Sequence edits in a minibinder against a DUF192 protein

The target is a DUF192 domain-containing protein from Gammaproteobacteria: MIIYRNLTGLLLLLITSSAVLAMDQAQVTVGSATFRVEVAQTPHERAQGLMFRRELPPDQGMLFIQSPSRAVFWMKNTYIPLDLLYFDADGRLAQIVAEVPPCTVPDCPSYSSHTTTIRYVLELNAGAAAQHHIEIGDRLRLEP

The starting design is a minibinder of 63 residues: MMINFDSEEARENLKEIVKWYKEEFKESDSYESVKEFFKELYKLSKKNGGGMSYEEIISLLDE

The two are predicted to dock like this:
């Protein structure tokens, strides 16, 4: 009796996706406006942010998540002008820093929240908050 | 980048910034430009109530 041995090729196929290198993606809604975002959750992802990016599509952004605390945004090596939207732990928009210029020179500025309860920061292209009529008190909704 | 200076994780956050910078620095970047980046990070840390000295921040390059 011949026993068939099915050798699955052992091609230990390294075709597994490289998703480990990409930030998670999600949708956020602020008031009635929807954006597709990369989600920066780890210390490494938050440090990287949008540094060295040459463009950000108009309907896209980056969502930063931290334990509720003071948010400090440093524009070092950031080529894209941005709107910074700071949301409290309840997901309410507490602060907008609009039209933040890029910075690639020494002594780049930082933009800090007025409060110590910021859980989310949404980075959009400069002018997006005004274009979409995003206002203080608007709620953030996050969908995977 | 977003930096958290107020948390118990402040040193770990600074370590990740240094690690990220080391990964993004190419061999063509001078030692002086690296030091200037960490001088700016130290100033930012002091401005935001961080407790690390310049020497502590620069020492993260060796980690």

The site spans a target helix (Pro43 to Gln48), a loop bearing Met51 and Phe52, and a strand bearing Val72, Phe73 and Trp74. Binder residues 1 to 3 form a strand with backbone hydrogen bonds to target Trp74, Arg46 and Val72. The binder's first helix meets the target helix and loop, while its second covers Trp74 and reaches target Lys76 and Asp107. All structures and binding effects are computed rather than measured. Each mutant carries binder edits and is compared with the parent sequence, the best design so far.

Changing leucine 41 to proline ranks lower. Leu41 rests against target Trp74, and the mutant has no reliably predicted binding mode. Proline lacks a backbone amide hydrogen and probably distorts the second helix.

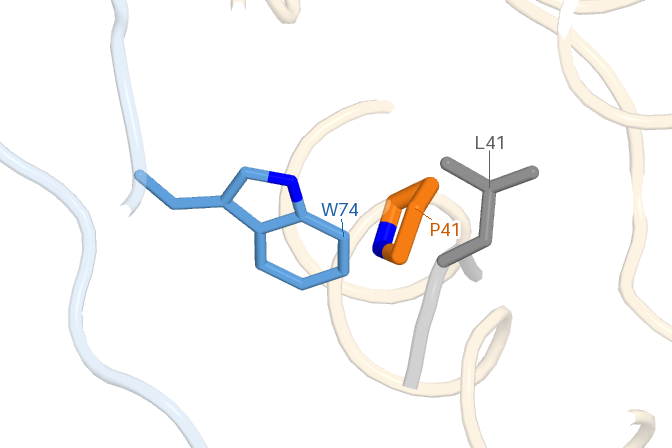
Leucine 41 to proline near target Trp74, with the old side chain gray, the new one orange and the target blue. Throughout, dashed lines are the polar contacts of just the one model drawn; the text counts only contacts that most of the models share.

Together, methionine 2 to leucine, phenylalanine 25 to tyrosine and leucine 41 to tyrosine rank higher, and all three enter the parent sequence. Leu2 keeps methionine's contacts, including hydrophobic target Phe64, Phe73 and Val121, and adds Ala71. Loop residue 25 now reaches target Phe52, whereas Tyr41 only grazes Trp74. Binder Asn13, Ile17 and Phe37 gain packing, although Asp6 loses its salt bridge to target Arg70. Better nonpolar packing may explain the gain, but no edit is isolated.

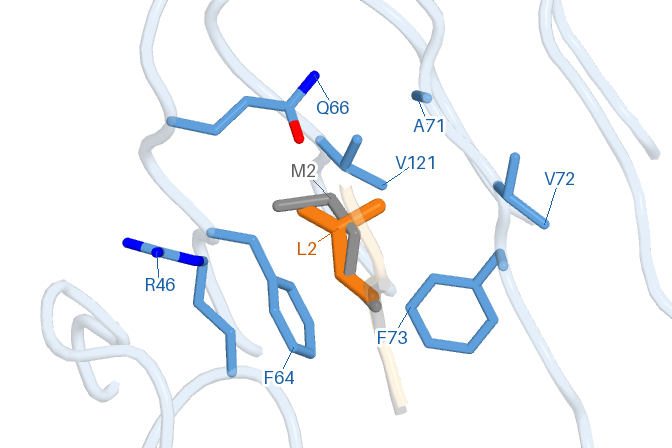
Methionine 2 to leucine among target Phe64, Ala71, Phe73 and Val121.

A mutant with leucine 2 to histidine, phenylalanine 5 to tyrosine and aspartate 6 to asparagine ranks far lower and cannot be placed with confidence. Polar histidine may suit Leu2's hydrophobic surroundings poorly, and tyrosine adds a hydroxyl where loop residue Phe5 meets target Val72.

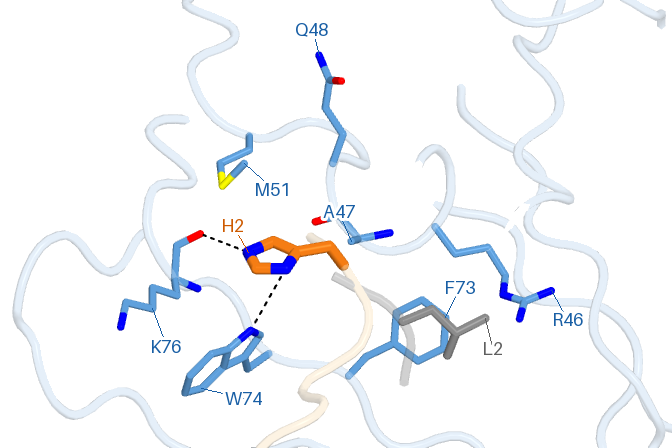
Leucine 2 to histidine, with target Arg46, Phe73 and Trp74.

Combining isoleucine 3 to leucine, phenylalanine 5 to glutamate and leucine 44 to aspartate ranks far lower. In the parent sequence, Ile3 and Leu44 lie against target Trp74, and Phe5 against Val72. No dependable complex emerges, plausibly because carboxylates are costly to bury on this nonpolar surface.

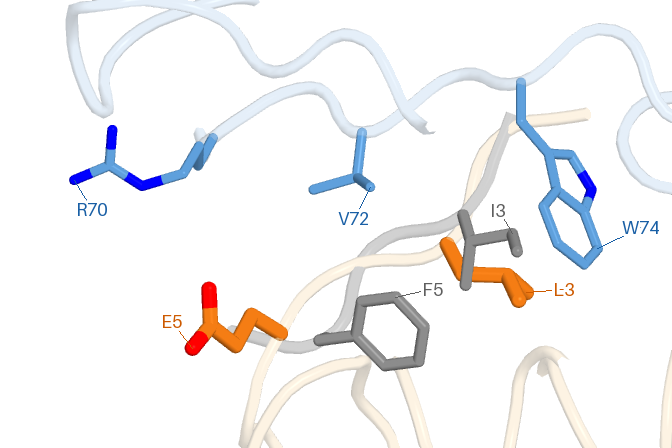
Isoleucine 3 to leucine and phenylalanine 5 to glutamate, near target Arg70, Val72 and Trp74.

With tyrosine 25 to tryptophan, phenylalanine 37 to alanine and lysine 43 to glutamate, the design ranks far lower, and its placement is uncertain. Alanine removes a second-helix ring that contacts target Met51, Trp74 and Lys76. Glutamate reverses the charge that pairs with target Asp107. Either could contribute, as could the bulkier ring near target Phe52.

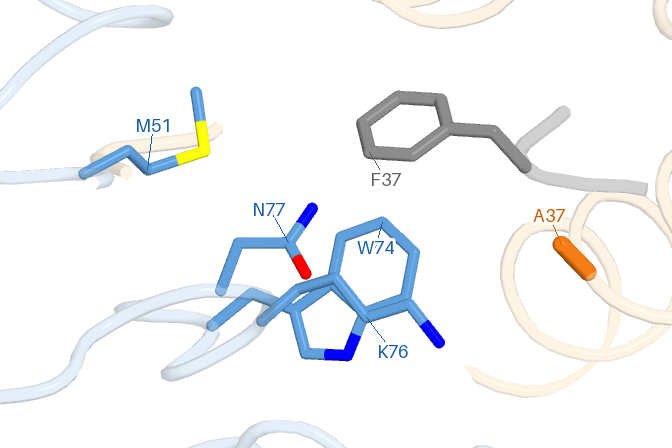
Phenylalanine 37 to alanine beside target Met51, Trp74 and Lys76.

Serine 59 to aspartate leaves the rank about the same and is not carried forward. Neither residue makes lasting contact with the target from this position in the third helix.

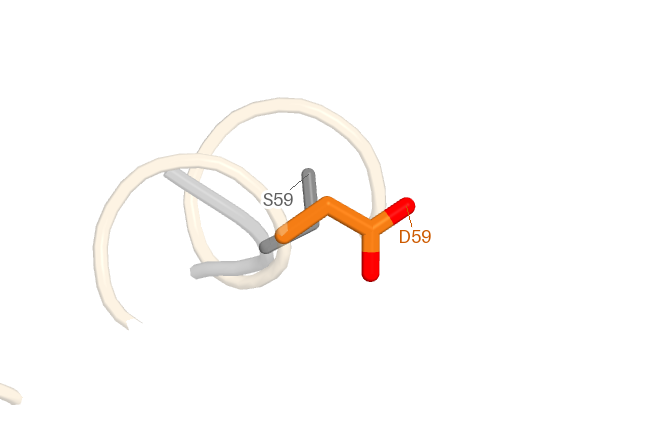
Serine 59 to aspartate, with no target residue close enough to draw.

The mutant carrying aspartate 6 to glutamate, isoleucine 17 to threonine and lysine 43 to aspartate ranks far lower, with no trustworthy model of the complex. Asp6 only brushes the target, so likelier causes are reduced packing of first-helix residue 17 on target Ala47 and repulsion between the new Asp43 and target Asp107.

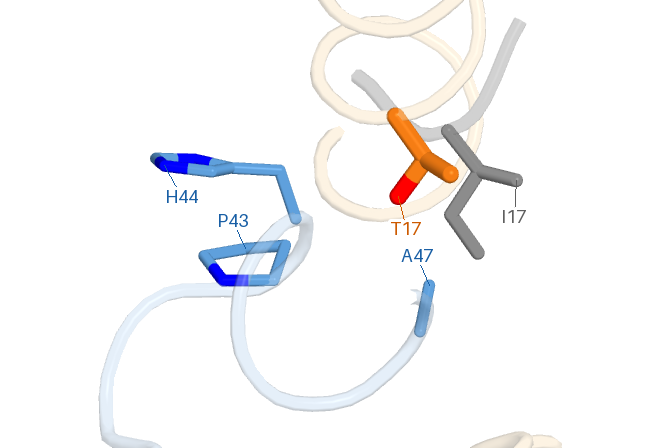
Isoleucine 17 to threonine near target Pro43, His44 and Ala47.

Tyrosine 25 to glutamate ranks lower. The contact with target Phe52 disappears, suggesting that a ring suits this aromatic neighbor better than a charge does. The interface also shifts: binder Glu9 gains a salt bridge to target Arg46, while binder Asn48 loses its hydrogen bond to target Ser112.

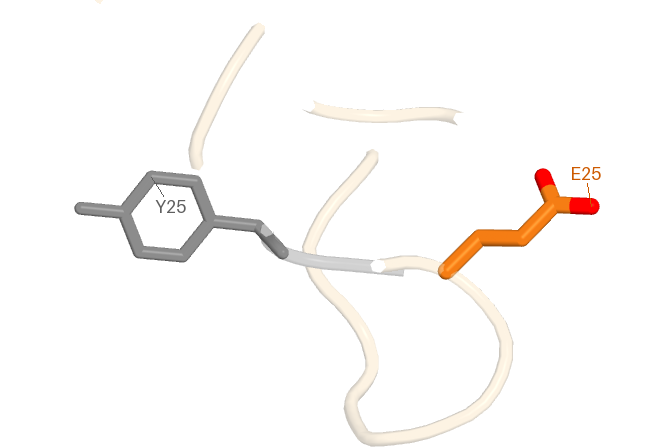
Tyrosine 25 to glutamate, with the old binder laid onto the new pose and no target residue in drawing range.

Changing aspartate 6 to tryptophan, glutamate 9 to tyrosine and asparagine 48 to isoleucine ranks far lower and leaves the binding mode unresolved. Isoleucine cannot reproduce the hydrogen bond from second-helix Asn48 to target Ser112. The new rings may also crowd a binder loop that previously just skims the target.

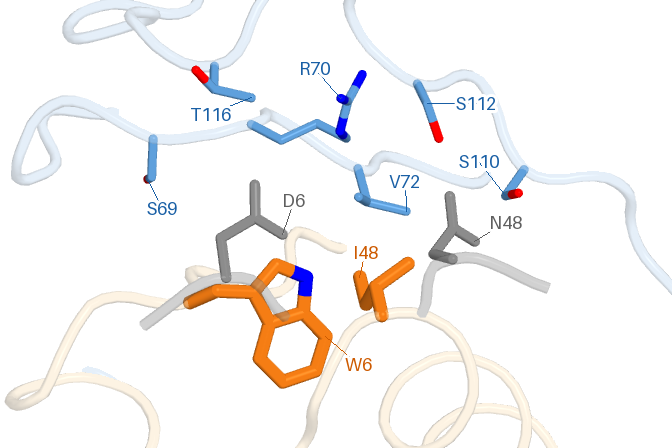
Asparagine 48 to isoleucine and aspartate 6 to tryptophan, near target Arg70, Val72 and Ser112.

Methionine 1 to arginine, asparagine 13 to leucine and glutamate 40 to aspartate jointly rank far lower. No reliable structure shows why. Arginine brings charge to Met1's place against target Ala47, Met51 and Trp74, and the shorter Asp40 may miss the salt bridge to target Lys76. Asn13's contact with target Pro43 may change too.

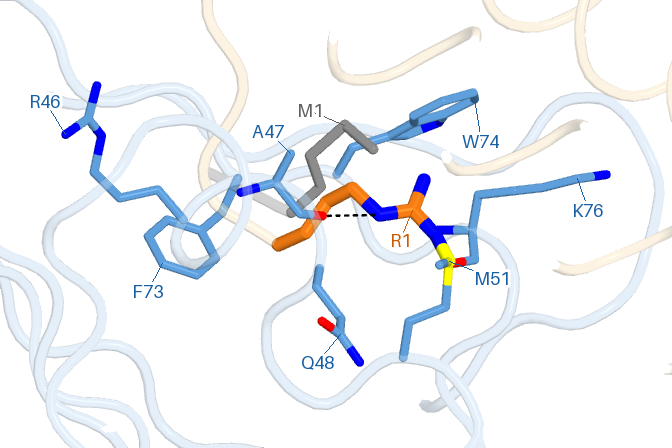
Methionine 1 to arginine among target Ala47, Met51 and Trp74.

With leucine 2 to glutamine, asparagine 13 to alanine and tyrosine 41 to phenylalanine, the mutant ranks far lower and has no well-defined position on the target. Glutamine, like histidine, puts a polar group near target Phe64, Phe73 and Val121. That is a plausible cost, although neither edit at position 2 occurs alone.

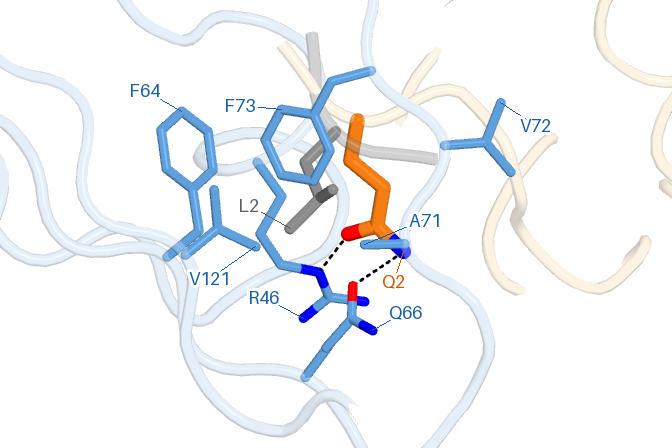
Leucine 2 to glutamine among target Phe64, Phe73 and Val121.

The combination of methionine 1 to tyrosine, glutamate 16 to aspartate and lysine 43 to leucine ranks far lower. Tyr1 preserves methionine's contacts, but Asp16 in the first helix scarcely reaches target Pro43, and Leu43 gives up the salt bridge to target Asp107. These losses may matter, though a cost from the larger Tyr1 remains possible.

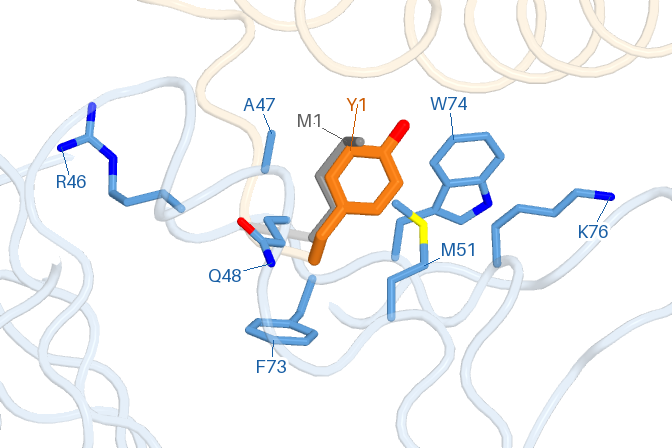
Methionine 1 to tyrosine beside target Ala47, Met51 and Trp74.

A mutant with methionine 1 to glutamine, aspartate 6 to histidine and isoleucine 17 to valine ranks lower. Gln1 gains hydrogen bonds to target Thr78, Glu123 and the Leu50 backbone. His6 stays peripheral, and Val17 touches target Pro43 as well as Ala47. However, binder Leu2 loses target Phe64, Ala71 and Val121, suggesting that the new polar contacts do not repay the lost packing.

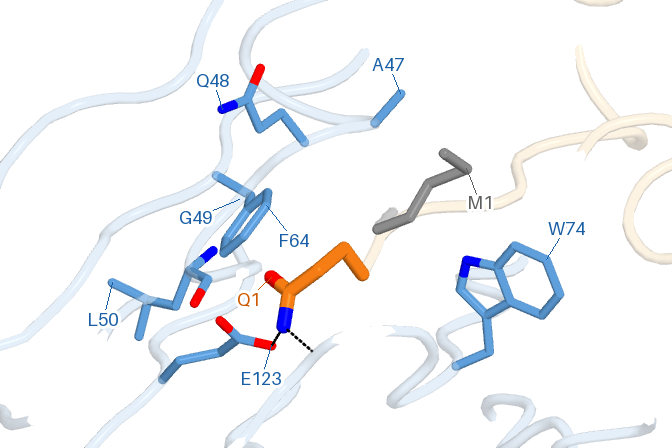
Methionine 1 to glutamine near target Leu50, Trp74 and Glu123.

Asparagine 4 to glutamine, isoleucine 17 to arginine and glutamate 40 to histidine together rank far lower, without a credible docked structure. Gln4 may disturb a hydrogen bond to target Ser69, Arg17 may crowd target Ala47, and His40 lacks the negative charge that pairs with target Lys76.

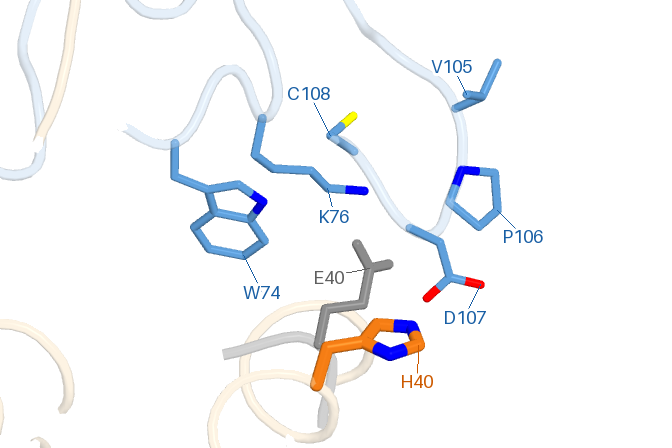
Glutamate 40 to histidine near target Trp74, Lys76 and Asp107, with the mutant laid onto the parent's pose.

Changing phenylalanine 5 to tyrosine, glutamate 16 to leucine and tyrosine 25 to phenylalanine ranks far lower. The original residues touch target Val72, Pro43 and Phe52, respectively, and the mutant cannot be reliably positioned. These contacts do not explain so large a drop.

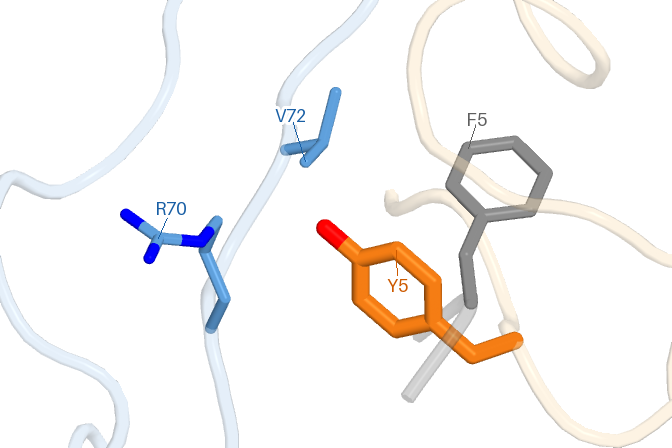
Phenylalanine 5 to tyrosine beside target Arg70 and Val72.

Isoleucine 3 to phenylalanine ranks far higher and joins the parent sequence. Like isoleucine, Phe3 makes a backbone hydrogen bond to target Val72 and lies against Trp74, so the gain may reflect a better fit between aromatic rings. In the adjoining binder loop, Asn4 and Asp6 gain packing on target Gln66 and Arg70, and Glu9 gains a hydrogen bond to target Ser67. Binder Phe37 and Leu44 lose touch with target Met51 and Ser110, respectively.

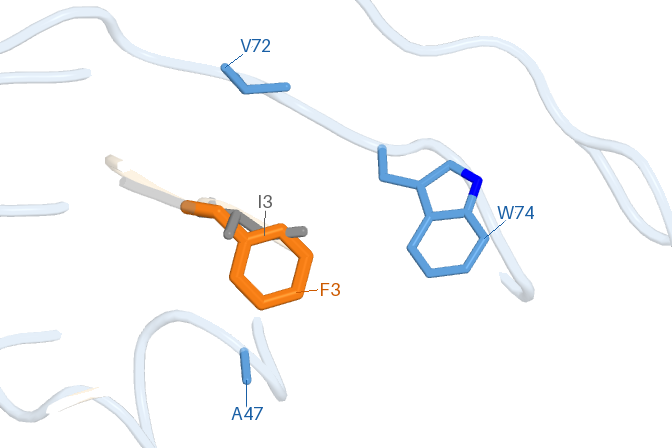
Isoleucine 3 to phenylalanine near target Ala47, Val72 and Trp74.

The best design carries Leu2, Phe3, Tyr25 and Tyr41, ranks far higher than the start and has a confidently predicted interface: MLFNFDSEEARENLKEIVKWYKEEYKESDSYESVKEFFKEYYKLSKKNGGGMSYEEIISLLDE

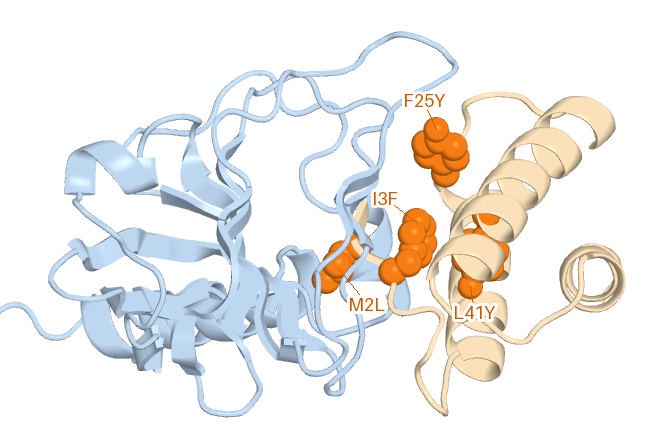
The final complex, with the target pale blue, the binder pale orange and side chains that differ from the start as orange spheres.

Against this target, the predictions favor a short binder strand paired with the Val72 to Trp74 backbone and carrying hydrophobic side chains. Met1 lies by target Met51, Leu2 among Phe64, Ala71, Phe73 and Val121, and Phe3 on Trp74. The aromatic ring at position 3 is the only gain traced to a single edit. Binder Phe37, Glu40 and Leu44 also cover Trp74, Phe5 covers Val72, and Ile17 and Trp20 meet the target helix.

Around this core, the predictions favor tyrosine at binder position 25 beside target Phe52, and asparagines at 4 and 48 for hydrogen bonds to target Ser69 and Ser112. They disfavor proline at 41 and glutamate at 25. Combined edits argue more tentatively against polar residues at 1, 2 and 17, acids at 5 and 44, a small residue at 37, and replacing Glu40 or Lys43, although neither keeps its salt bridge in the final model.